Reading an Interface: A Minibinder on a JAB Domain

The target is a JAB domain-containing protein from Hyphomicrobiales, possibly one domain of a longer chain; the JAB family is well known for its metal-dependent proteases. The binder is a 64-residue minibinder.

Target sequence: MKILLPRSILAQWTDELRRAGRREIGGVLMGEAVARDTFRVAEASVQRGGGTATSFVRDPEHHGAVIRAFFLKTGGDYTRFNYLGEWHSHPSFPTRPSGDDLAAMHELLAEGRIGATFACLLIVRLRLFRRLDVGAYVFTPNGEMGPVTIVPER
Starting binder sequence: MIKVKIFVKDKNGKVKEYEKEIKDNIRSLSKAMYGTVDLYGDYEKYSVDIEEKNGIKYVYITLK

Modelled complex:
């Protein structure tokens, strides 16, 4: 699986992570299917709360609202424009999921509310106030997790 | 409360068993399973298989 990160998303994350400092921030990822097994991040929301220095917790109300708004603006073209997953920052930790991150992703899929066949987690870290590191992982409803290839776009 | 037995096979094929008693809901099970995975730092991917027998959940995690 390959995820394309537009320059605008990378710029947004750089600015937001500078503002957040040591606090974890995050949100919802909405995607565009651009080829077989290749998705572009079309939108990355920023959740107003739920972050500490060591944790980020999904707000179901924010999560649902972003999904609904995106489907409205994309005219219900679900084969092309759909849910991709979540993102959050690890300002002081590697871009690897914690046990809590793993549990949260499997809870999301096990509940079945989004009807997704997979969900991605992108973990971002701003290094030296300028270098954005990104780790990406894909989760399935049957309990699998694997790595994802990140491709920055112009 | 339910009993959960978690078996983790690491990337070298070594198996360790963990036993937990949890509330019978998805959140408690996920925290037990992935809190256990978090003890391991050297894997790239994993798979999970869950079965239930006699009121006990058996969780098999394979790290690769």
């Amino acid at each position: 699986m390959k995820i394309l990160l537009p320059r605008s998303i990378l710029a947004q994350w750089t600015d937001e992570l500078r503002r957040a400092g040591r606090r974890e921030i995050g949100g919802v990822l909405m995607g565009e299917a651009v080829a077989r097994d290749t998705f572009r991040v079309a939108e990355a929301s920023v959740q107003r709360g739920g972050g500490t220095a060591t944790s980020f917790v999904r707000d179901p109300e924010h999560h649902g609202a972003v999904i609904r708004a995106f489907f409205l603006k994309t005219g219900g073209d679900y084969t092309r424009f759909n849910y991709l997953g979540e993102w959050h920052s690890h300002p002081s930790f590697p871009t690897r999921p914690s046990g809590d991150d793993l549990a949260a992703m499997h809870e999301l899929l096990a509940e079945g509310r989004i009807g997704a066949t997979f969900a991605c987690l992108l973990i971002v870290r701003l290094r030296l106030f300028r270098r954005l590191d990104v780790g990406a992982y894909v989760f399935t409803p049957n309990g699998e997790m694997g790595p994802v290839t990140i491709v920055p776009e112009r | 409360m339910i009993k959960v037995k978690i078996f983790v096979k690491d990337k070298n094929g070594k198996v360790k068993e963990y036993e937990k008693e949890i509330k019978d809901n998805i959140r408690s099970l996920s925290k037990a399973m992935y809190g256990t995975v978090d003890l391991y730092g050297d894997y790239e991917k994993y798979s999970v298989d869950i079965e239930e027998k006699n009121g006990i959940k058996y969780v098999y995690i394979t790290l690769k």

The site on the target has three parts: a helix running from G99 to A110, a strand region from F139 to P147, and the loop R96 to S98 just before the helix. The starting binder meets it with its first helix (R27 to D38), a loop (G41 to Y43) and its third strand (E44 to V48). Every structure and every effect on binding below is a model's reasonable guess, not a laboratory measurement. Each mutant is compared with the template, the best design so far.

1. The first mutant carries D38N+Y40F+S47M. In the template, D38 sits at the end of the binder's helix, against the target's S98 and G99, and its side chain hydrogen-bonds to the backbone of G99. Y40, in the loop, has no lasting contact with the target, and S47, on strand 3, only grazes the target's G143 and E144. Seemingly, the D38N+Y40F+S47M variant's predicted affinity for the target, compared with that of the template, is much lower. The model finds no dependable placement for it, so there are no new contacts to read. D38N removes a negative charge, which may matter, but the three swaps cannot be separated. The template stays as it was.

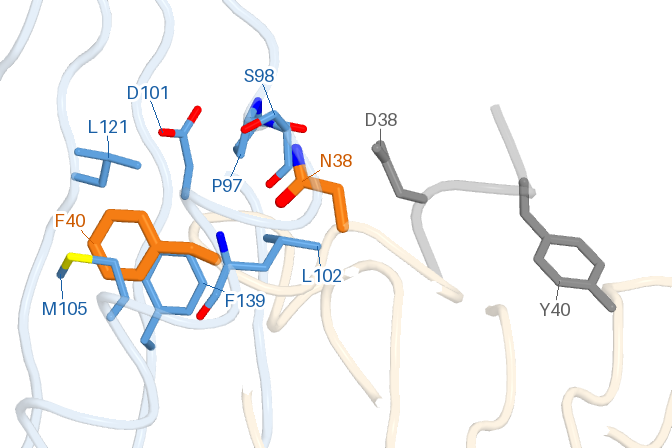
Close-up of Y40F and D38N near the target's P97, S98, D101 and L102, with the variant laid onto the earlier design's pose; the old side chains are gray, the new ones orange and the target's residues blue. Here and below, any dashes link polar atoms that lie close in one sampled model; some don't hold up in repeat predictions, and the text doesn't count them.

2. The next mutant carries S30Y+T36I. Both positions are on the binder's helix. S30 lies against the target's A103 and E107, while T36 makes no steady contact with the target. What happens to binding with S30Y+T36I is that it is predicted to go up, by a large margin. Y30 now covers the target's A103, H106 and E107, while I36 still touches nothing there; the backbone hydrogen bond from the binder's G41 to R96 is lost. The likely reason is size: a tyrosine ring covers more of the target's helix than a serine can. What T36I adds is not isolated. Both swaps are carried forward in the new template.

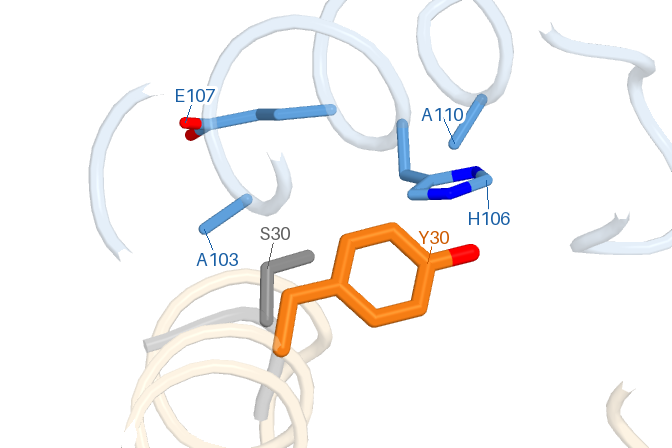
Close-up of S30Y with the target's A103, H106, E107 and A110.

3. This mutant carries E44I+T62E. E44 opens the binder's strand 3 and brushes the target's M145, G146 and P147. T62, on strand 4, is away from any steady contact. Note: E44I+T62E is expected to weaken the complex with the target. I44 keeps the same light touch as E44, and E62 still has no partner on the target. The contacts therefore do not explain the drop, and neither swap can be singled out. The template is unchanged.

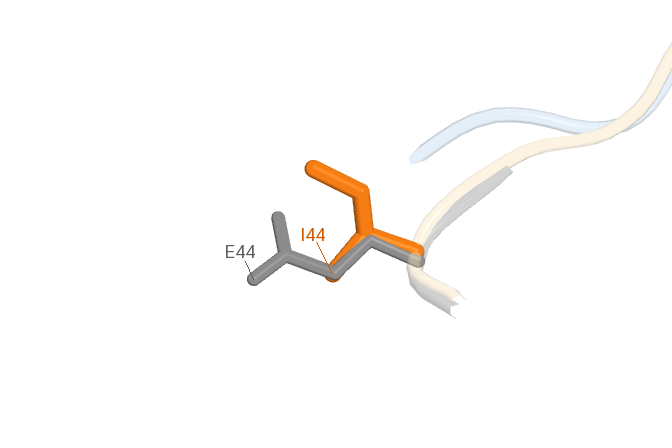
Close-up of E44I, with no target residue close enough to be drawn.

4. Here the swaps are Y34F+D38M+Y46A. Y34, in the middle of the binder's helix, packs against the target's G99, L102, A103 and H106 and hydrogen-bonds to H106. D38 still sits at S98 and G99. Y46, on strand 3, packs on the target's L102 and M145, hydrogen-bonds to H106, and pairs backbone to backbone with M145. On the matter of Y34F+D38M+Y46A, predicted binding suffers badly. No trustworthy pose comes out, so the new contacts are unknown. All three swaps remove polar groups that had been hydrogen-bonding to the target, a plausible cause, though their shares cannot be told apart. The template is kept.

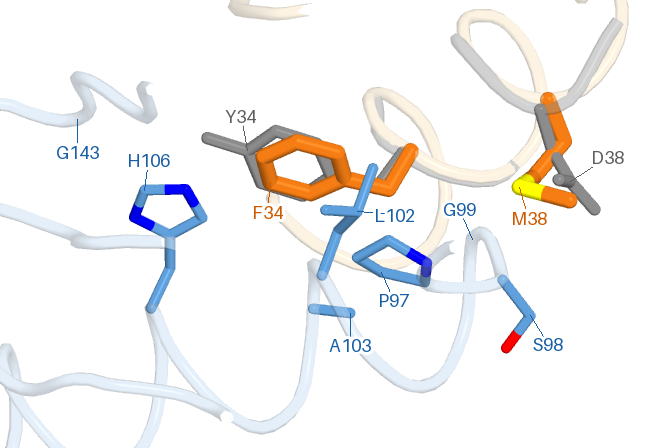
Close-up of Y34F and D38M, laid onto the earlier design's pose, with the target's S98, G99, L102, A103 and H106 among the residues drawn.

5. The next mutant carries G41K+E44I. G41, in the binder's loop, lightly touches the target's R96, and E44 has the same glancing contact with M145, G146 and P147 as before. Seemingly, the G41K+E44I variant's predicted affinity for the target, compared with that of the template, is about the same. K41 and I44 touch the same target residues just as lightly as G41 and E44 did. Both positions appear to lie at the rim of the interface, where a change of side chain costs little. The template does not change.

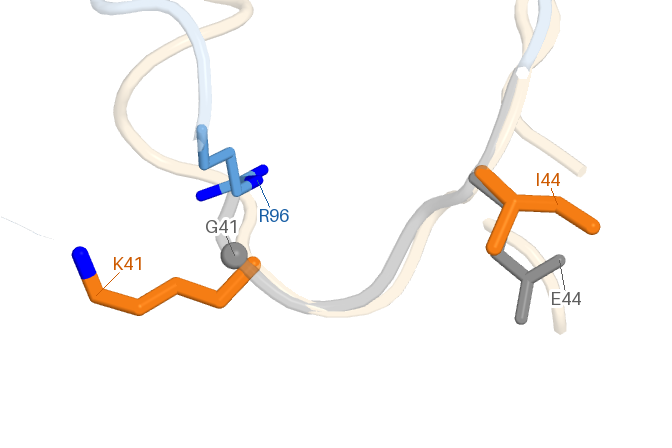
Close-up of E44I and G41K with the target's R96.

6. This one carries Y34M+Y43D. Y34 holds its place over the target's G99, L102, A103 and H106, with its hydrogen bond to H106. Y43, in the loop, packs on the target's M145 and makes a backbone hydrogen bond to R96. What happens to binding with Y34M+Y43D is that it is predicted to go down sharply. The model cannot settle on a pose. Both swaps give up an aromatic ring that was packed on the target, and that loss probably hurts, though the pair does not show which one matters more. The template stands.

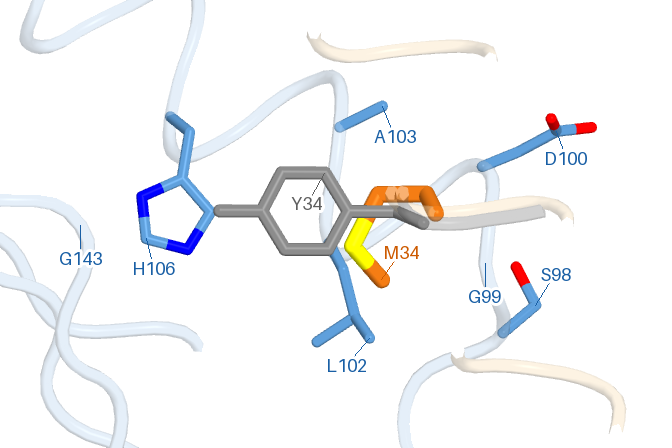
Close-up of Y34M, laid onto the earlier design's pose, with the target's G99, L102, A103 and H106 among the residues drawn.

7. The swaps are Y30F+Y46P+S47F. Y30 covers the target's A103, H106 and E107. Y46 combines packing on L102 and M145, a hydrogen bond to H106 and backbone pairing with M145, and its neighbor S47 just reaches E144. Note: Y30F+Y46P+S47F is expected to weaken the complex with the target severely. No reliable pose results. Proline generally fits poorly in a paired strand, so Y46P is a reasonable suspect, but F30 and F47 arrive with it and cannot be cleared. The template is retained.

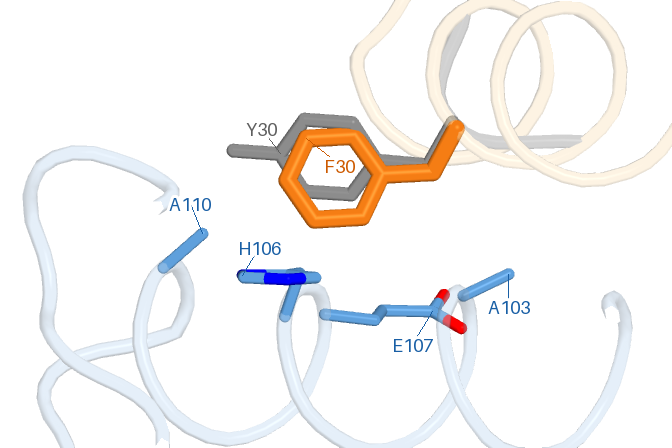
Close-up of Y30F, laid onto the earlier design's pose, with the target's A103, H106, E107 and A110.

8. The next mutant carries R27A+K45A+V48I. R27, early in the binder's helix, lies along the target's E107. K45 skims M145, G146 and P147, and V48, further along strand 3, packs on G143. On the matter of R27A+K45A+V48I, predicted binding suffers. A27 now only brushes E107, while A45 and I48 keep the contacts of the residues they replace. The shorter side chain at 27 explains the thinner contact there, but whether that accounts for the drop is uncertain. The template remains.

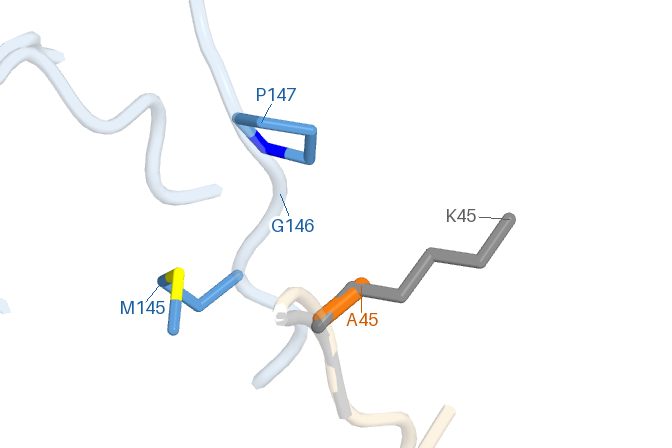
Close-up of K45A with the target's M145, G146 and P147.

9. This mutant carries M33I+G41K+E44I. M33 is on the binder's helix but has no steady contact with the target; G41 grazes R96, and E44 grazes M145, G146 and P147. Seemingly, the M33I+G41K+E44I variant's predicted affinity for the target, compared with that of the template, is higher. K41 now makes a backbone hydrogen bond to R96, taking over from Y43, which loses its own. V48 gains backbone pairing with the target's G143, and I44 touches what E44 did. G41K+E44I came out about even on this same template, so M33I seems to tip the balance. As I33 does not touch the target, its effect is presumably indirect. All three swaps join the template.

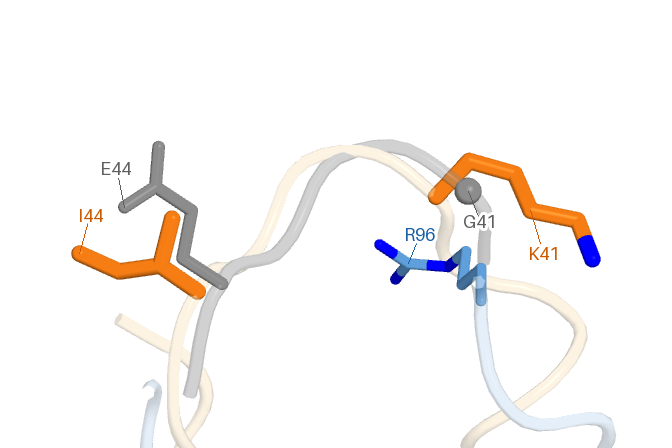
Close-up of E44I and G41K with the target's R96.

10. Here the swaps are Y30D+D38E. In the new template, Y30 covers the target's A103, H106, E107 and A110, and D38 packs on G99. What happens to binding with Y30D+D38E is that it is predicted to fall steeply. No pose can be trusted. D30 is small and negative, and it would sit near the target's own acid, E107, an unfavorable pairing. E38 keeps the charge of D38 but is longer, and its share is unknown. The template carries on unchanged.

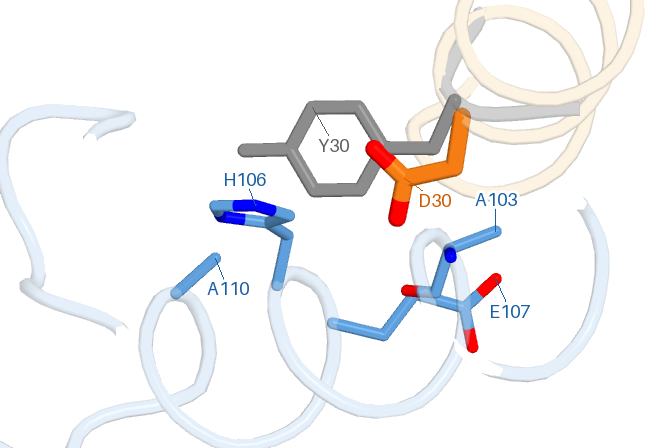
Close-up of Y30D, laid onto the earlier design's pose, with the target's A103, H106, E107 and A110.

11. The next mutant carries R27S+I44M. R27 now both packs on the target's E107 and forms a salt bridge with it. I44 rests lightly by M145, G146 and P147. Note: R27S+I44M is expected to leave the complex with the target about unchanged. S27 barely reaches E107, and M44 touches what I44 did. The salt bridge, for all its appeal, seems to add little here. The template stays put.

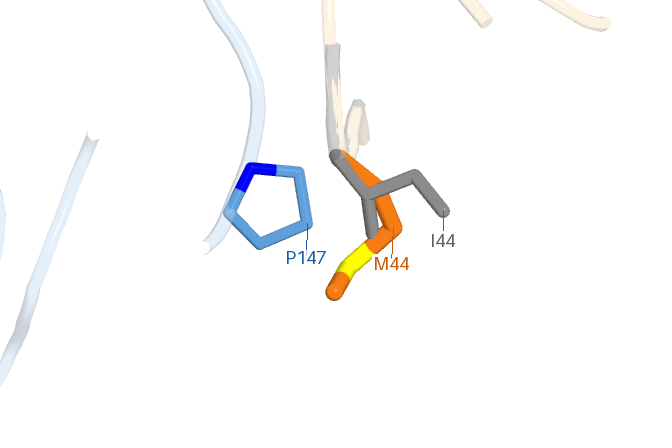
Close-up of I44M with the target's P147.

12. This one carries I44E+Y46A+V48I. I44 has its light contact at the strand's start, Y46 its packing on L102 and M145, hydrogen bond to H106 and backbone pairing with M145, and V48 its backbone pairing with G143. On the matter of I44E+Y46A+V48I, predicted binding suffers heavily. E44 packs on P147, and I48 keeps its pairing while also packing on G143. A46 keeps only the backbone pairing. On the helix, Y30 loses E107 and A110 and Y34 loses A103, while I26 and R27 pick up contacts. The missing ring at 46 is the likeliest cause, though not a proven one. The template holds.

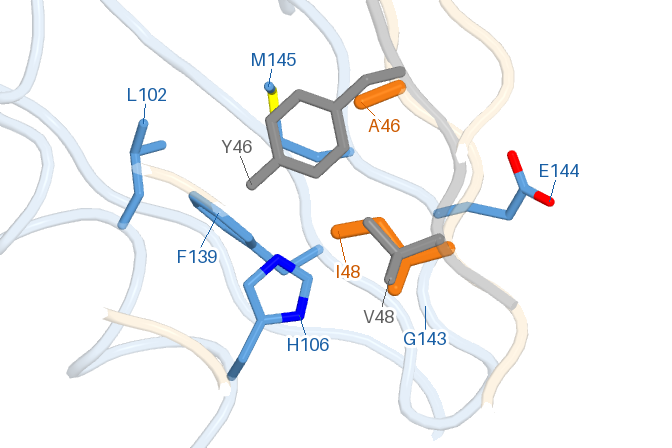
Close-up of Y46A and V48I with the target's L102, H106, G143 and M145 among the residues drawn.

13. The swaps are R27K+Y46L. R27 packs on and salt-bridges the target's E107, and Y46 plays its usual part at L102, H106 and M145. Seemingly, the R27K+Y46L variant's predicted affinity for the target, compared with that of the template, is far lower. K27 only skims E107. L46 keeps the packing and the backbone pairing but loses the hydrogen bond to H106, as leucine has no polar group to make it. Y30 also lets go of A103, and V37 of L102. Since R27S cost little in company, Y46L is the stronger suspect. The template is kept.

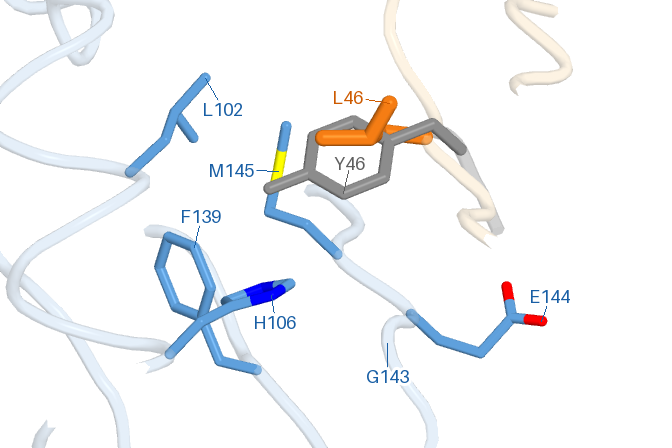
Close-up of Y46L with the target's L102, H106, E144 and M145 among the residues drawn.

14. This mutant carries K31Y+Y34I. K31, on the binder's helix, lightly touches the target's D100 and A103; Y34 packs on G99, L102, A103 and H106 and hydrogen-bonds to H106. What happens to binding with K31Y+Y34I is that it is predicted to drop a long way. The binder settles in a different pose, where Y31 hydrogen-bonds to T140 and packs on G143, while I34 keeps only H106. Isoleucine has neither ring nor hydroxyl, which may be why the original placement is not held. The template is untouched.

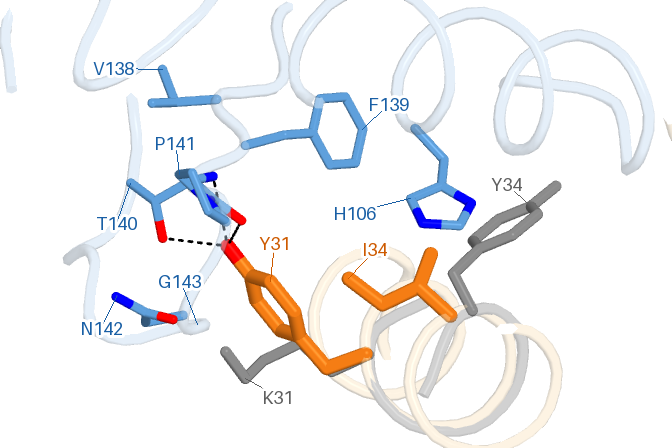
Close-up of Y34I and K31Y with the target's H106, T140 and G143 among the residues drawn, the old binder laid onto the new pose.

15. The next mutant carries K31Y+Y34M, at the same two positions with the same contacts in the template. Note: K31Y+Y34M is expected to weaken the complex with the target greatly. This time no pose is dependable. Methionine is greasy and fairly long, but it lacks tyrosine's ring and hydroxyl, which probably matter at this spot. K31Y has not been seen without a change at 34, so its own effect stays open. The template continues.

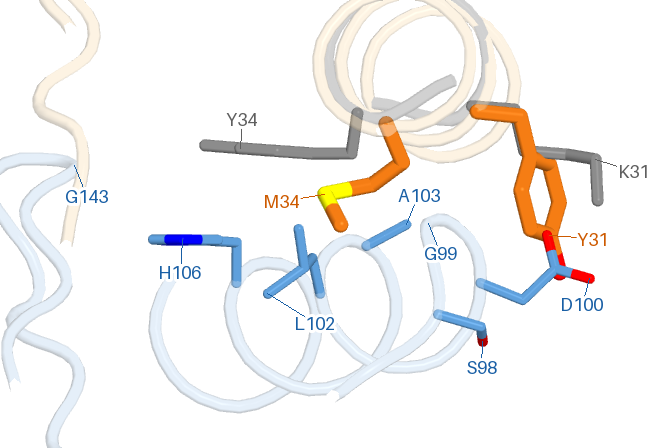
Close-up of Y34M and K31Y, laid onto the earlier design's pose, with the target's G99, D100, L102 and H106 among the residues drawn.

16. Here the swaps are K45E+Y46H. K45 skims the target's M145, G146 and P147, next to Y46 with its contacts to L102, H106 and M145. On the matter of K45E+Y46H, predicted binding suffers greatly. Yet E45 packs on G146 and P147, and H46 retains the packing, the hydrogen bond to H106 and the backbone pairing. The only loss listed is Y30's contact with A103, too little to explain so large a fall. The template does not move.

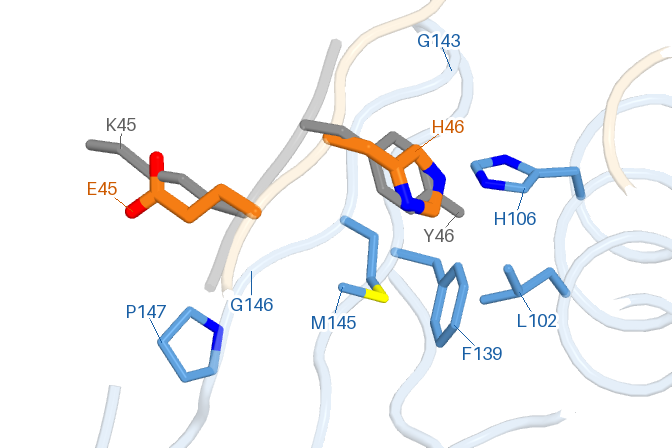
Close-up of Y46H and K45E with the target's L102, H106, M145 and P147 among the residues drawn.

17. This mutant carries Y43D+S47N. Y43 packs on the target's R96 and M145, and S47 grazes G143 and E144. Seemingly, the Y43D+S47N variant's predicted affinity for the target, compared with that of the template, is far lower. D43 has no steady contact left. N47 packs on E144, and K64 forms a salt bridge with E144, but these gains do not compensate. The small, charged aspartate probably cannot replace the tyrosine ring, although S47N may contribute. The template stays.

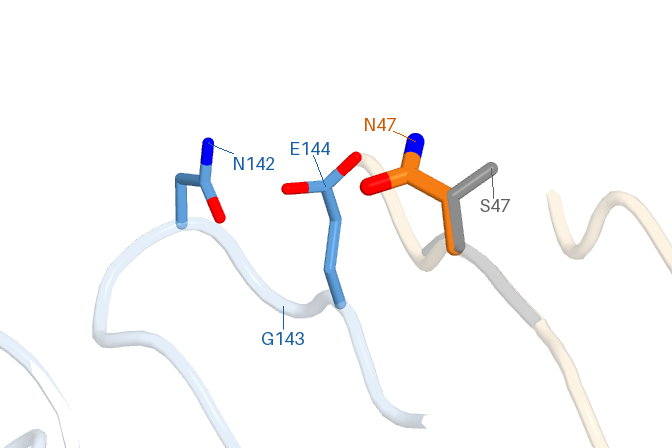
Close-up of S47N with the target's N142, G143 and E144.

The overall best is therefore the template formed by S30Y+T36I and then M33I+G41K+E44I, predicted to bind far better than the starting design.

Final binder sequence: MIKVKIFVKDKNGKVKEYEKEIKDNIRSLYKAIYGIVDLYKDYIKYSVDIEEKNGIKYVYITLK

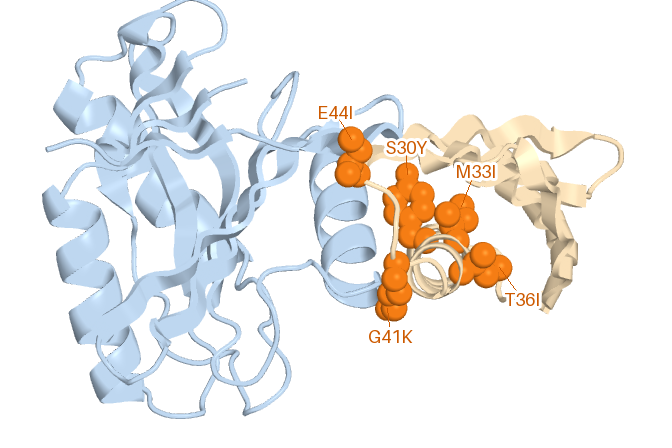
The whole final complex, with the target pale blue, the binder pale orange and the side chains that differ from the start as orange spheres.

What this target wants from a binder, as far as the predictions go, is a set of well-placed tyrosines. On the binder's helix, they favor a large aromatic at 30, over the target's A103, H106, E107 and A110, and a tyrosine at 34, over G99 to H106. On strand 3 they favor tyrosine at 46, which joins packing on L102 and M145 to a hydrogen bond with H106. Every mutant that changes 34 or 46 falls far behind, even with phenylalanine at 34 or histidine at 46, but always with other swaps alongside. Y43 looks similar: aspartate fails there twice, in company.

Position 38 favors a short acid by G99; asparagine, methionine and glutamate all appear in failing mutants. The rim is more forgiving. Position 44 accepts isoleucine or methionine, 41 accepts lysine, and 27 seems to tolerate serine. Isoleucine at 33 probably helps without touching the target, a reminder that not every useful swap lies at the interface.

The predictions advise against trading the central tyrosines for smaller or merely greasy side chains, placing an acid near E107, or putting proline in the pairing strand. They also favor leaving S47 alone, since methionine, phenylalanine and asparagine there all come with large losses, though never in isolation.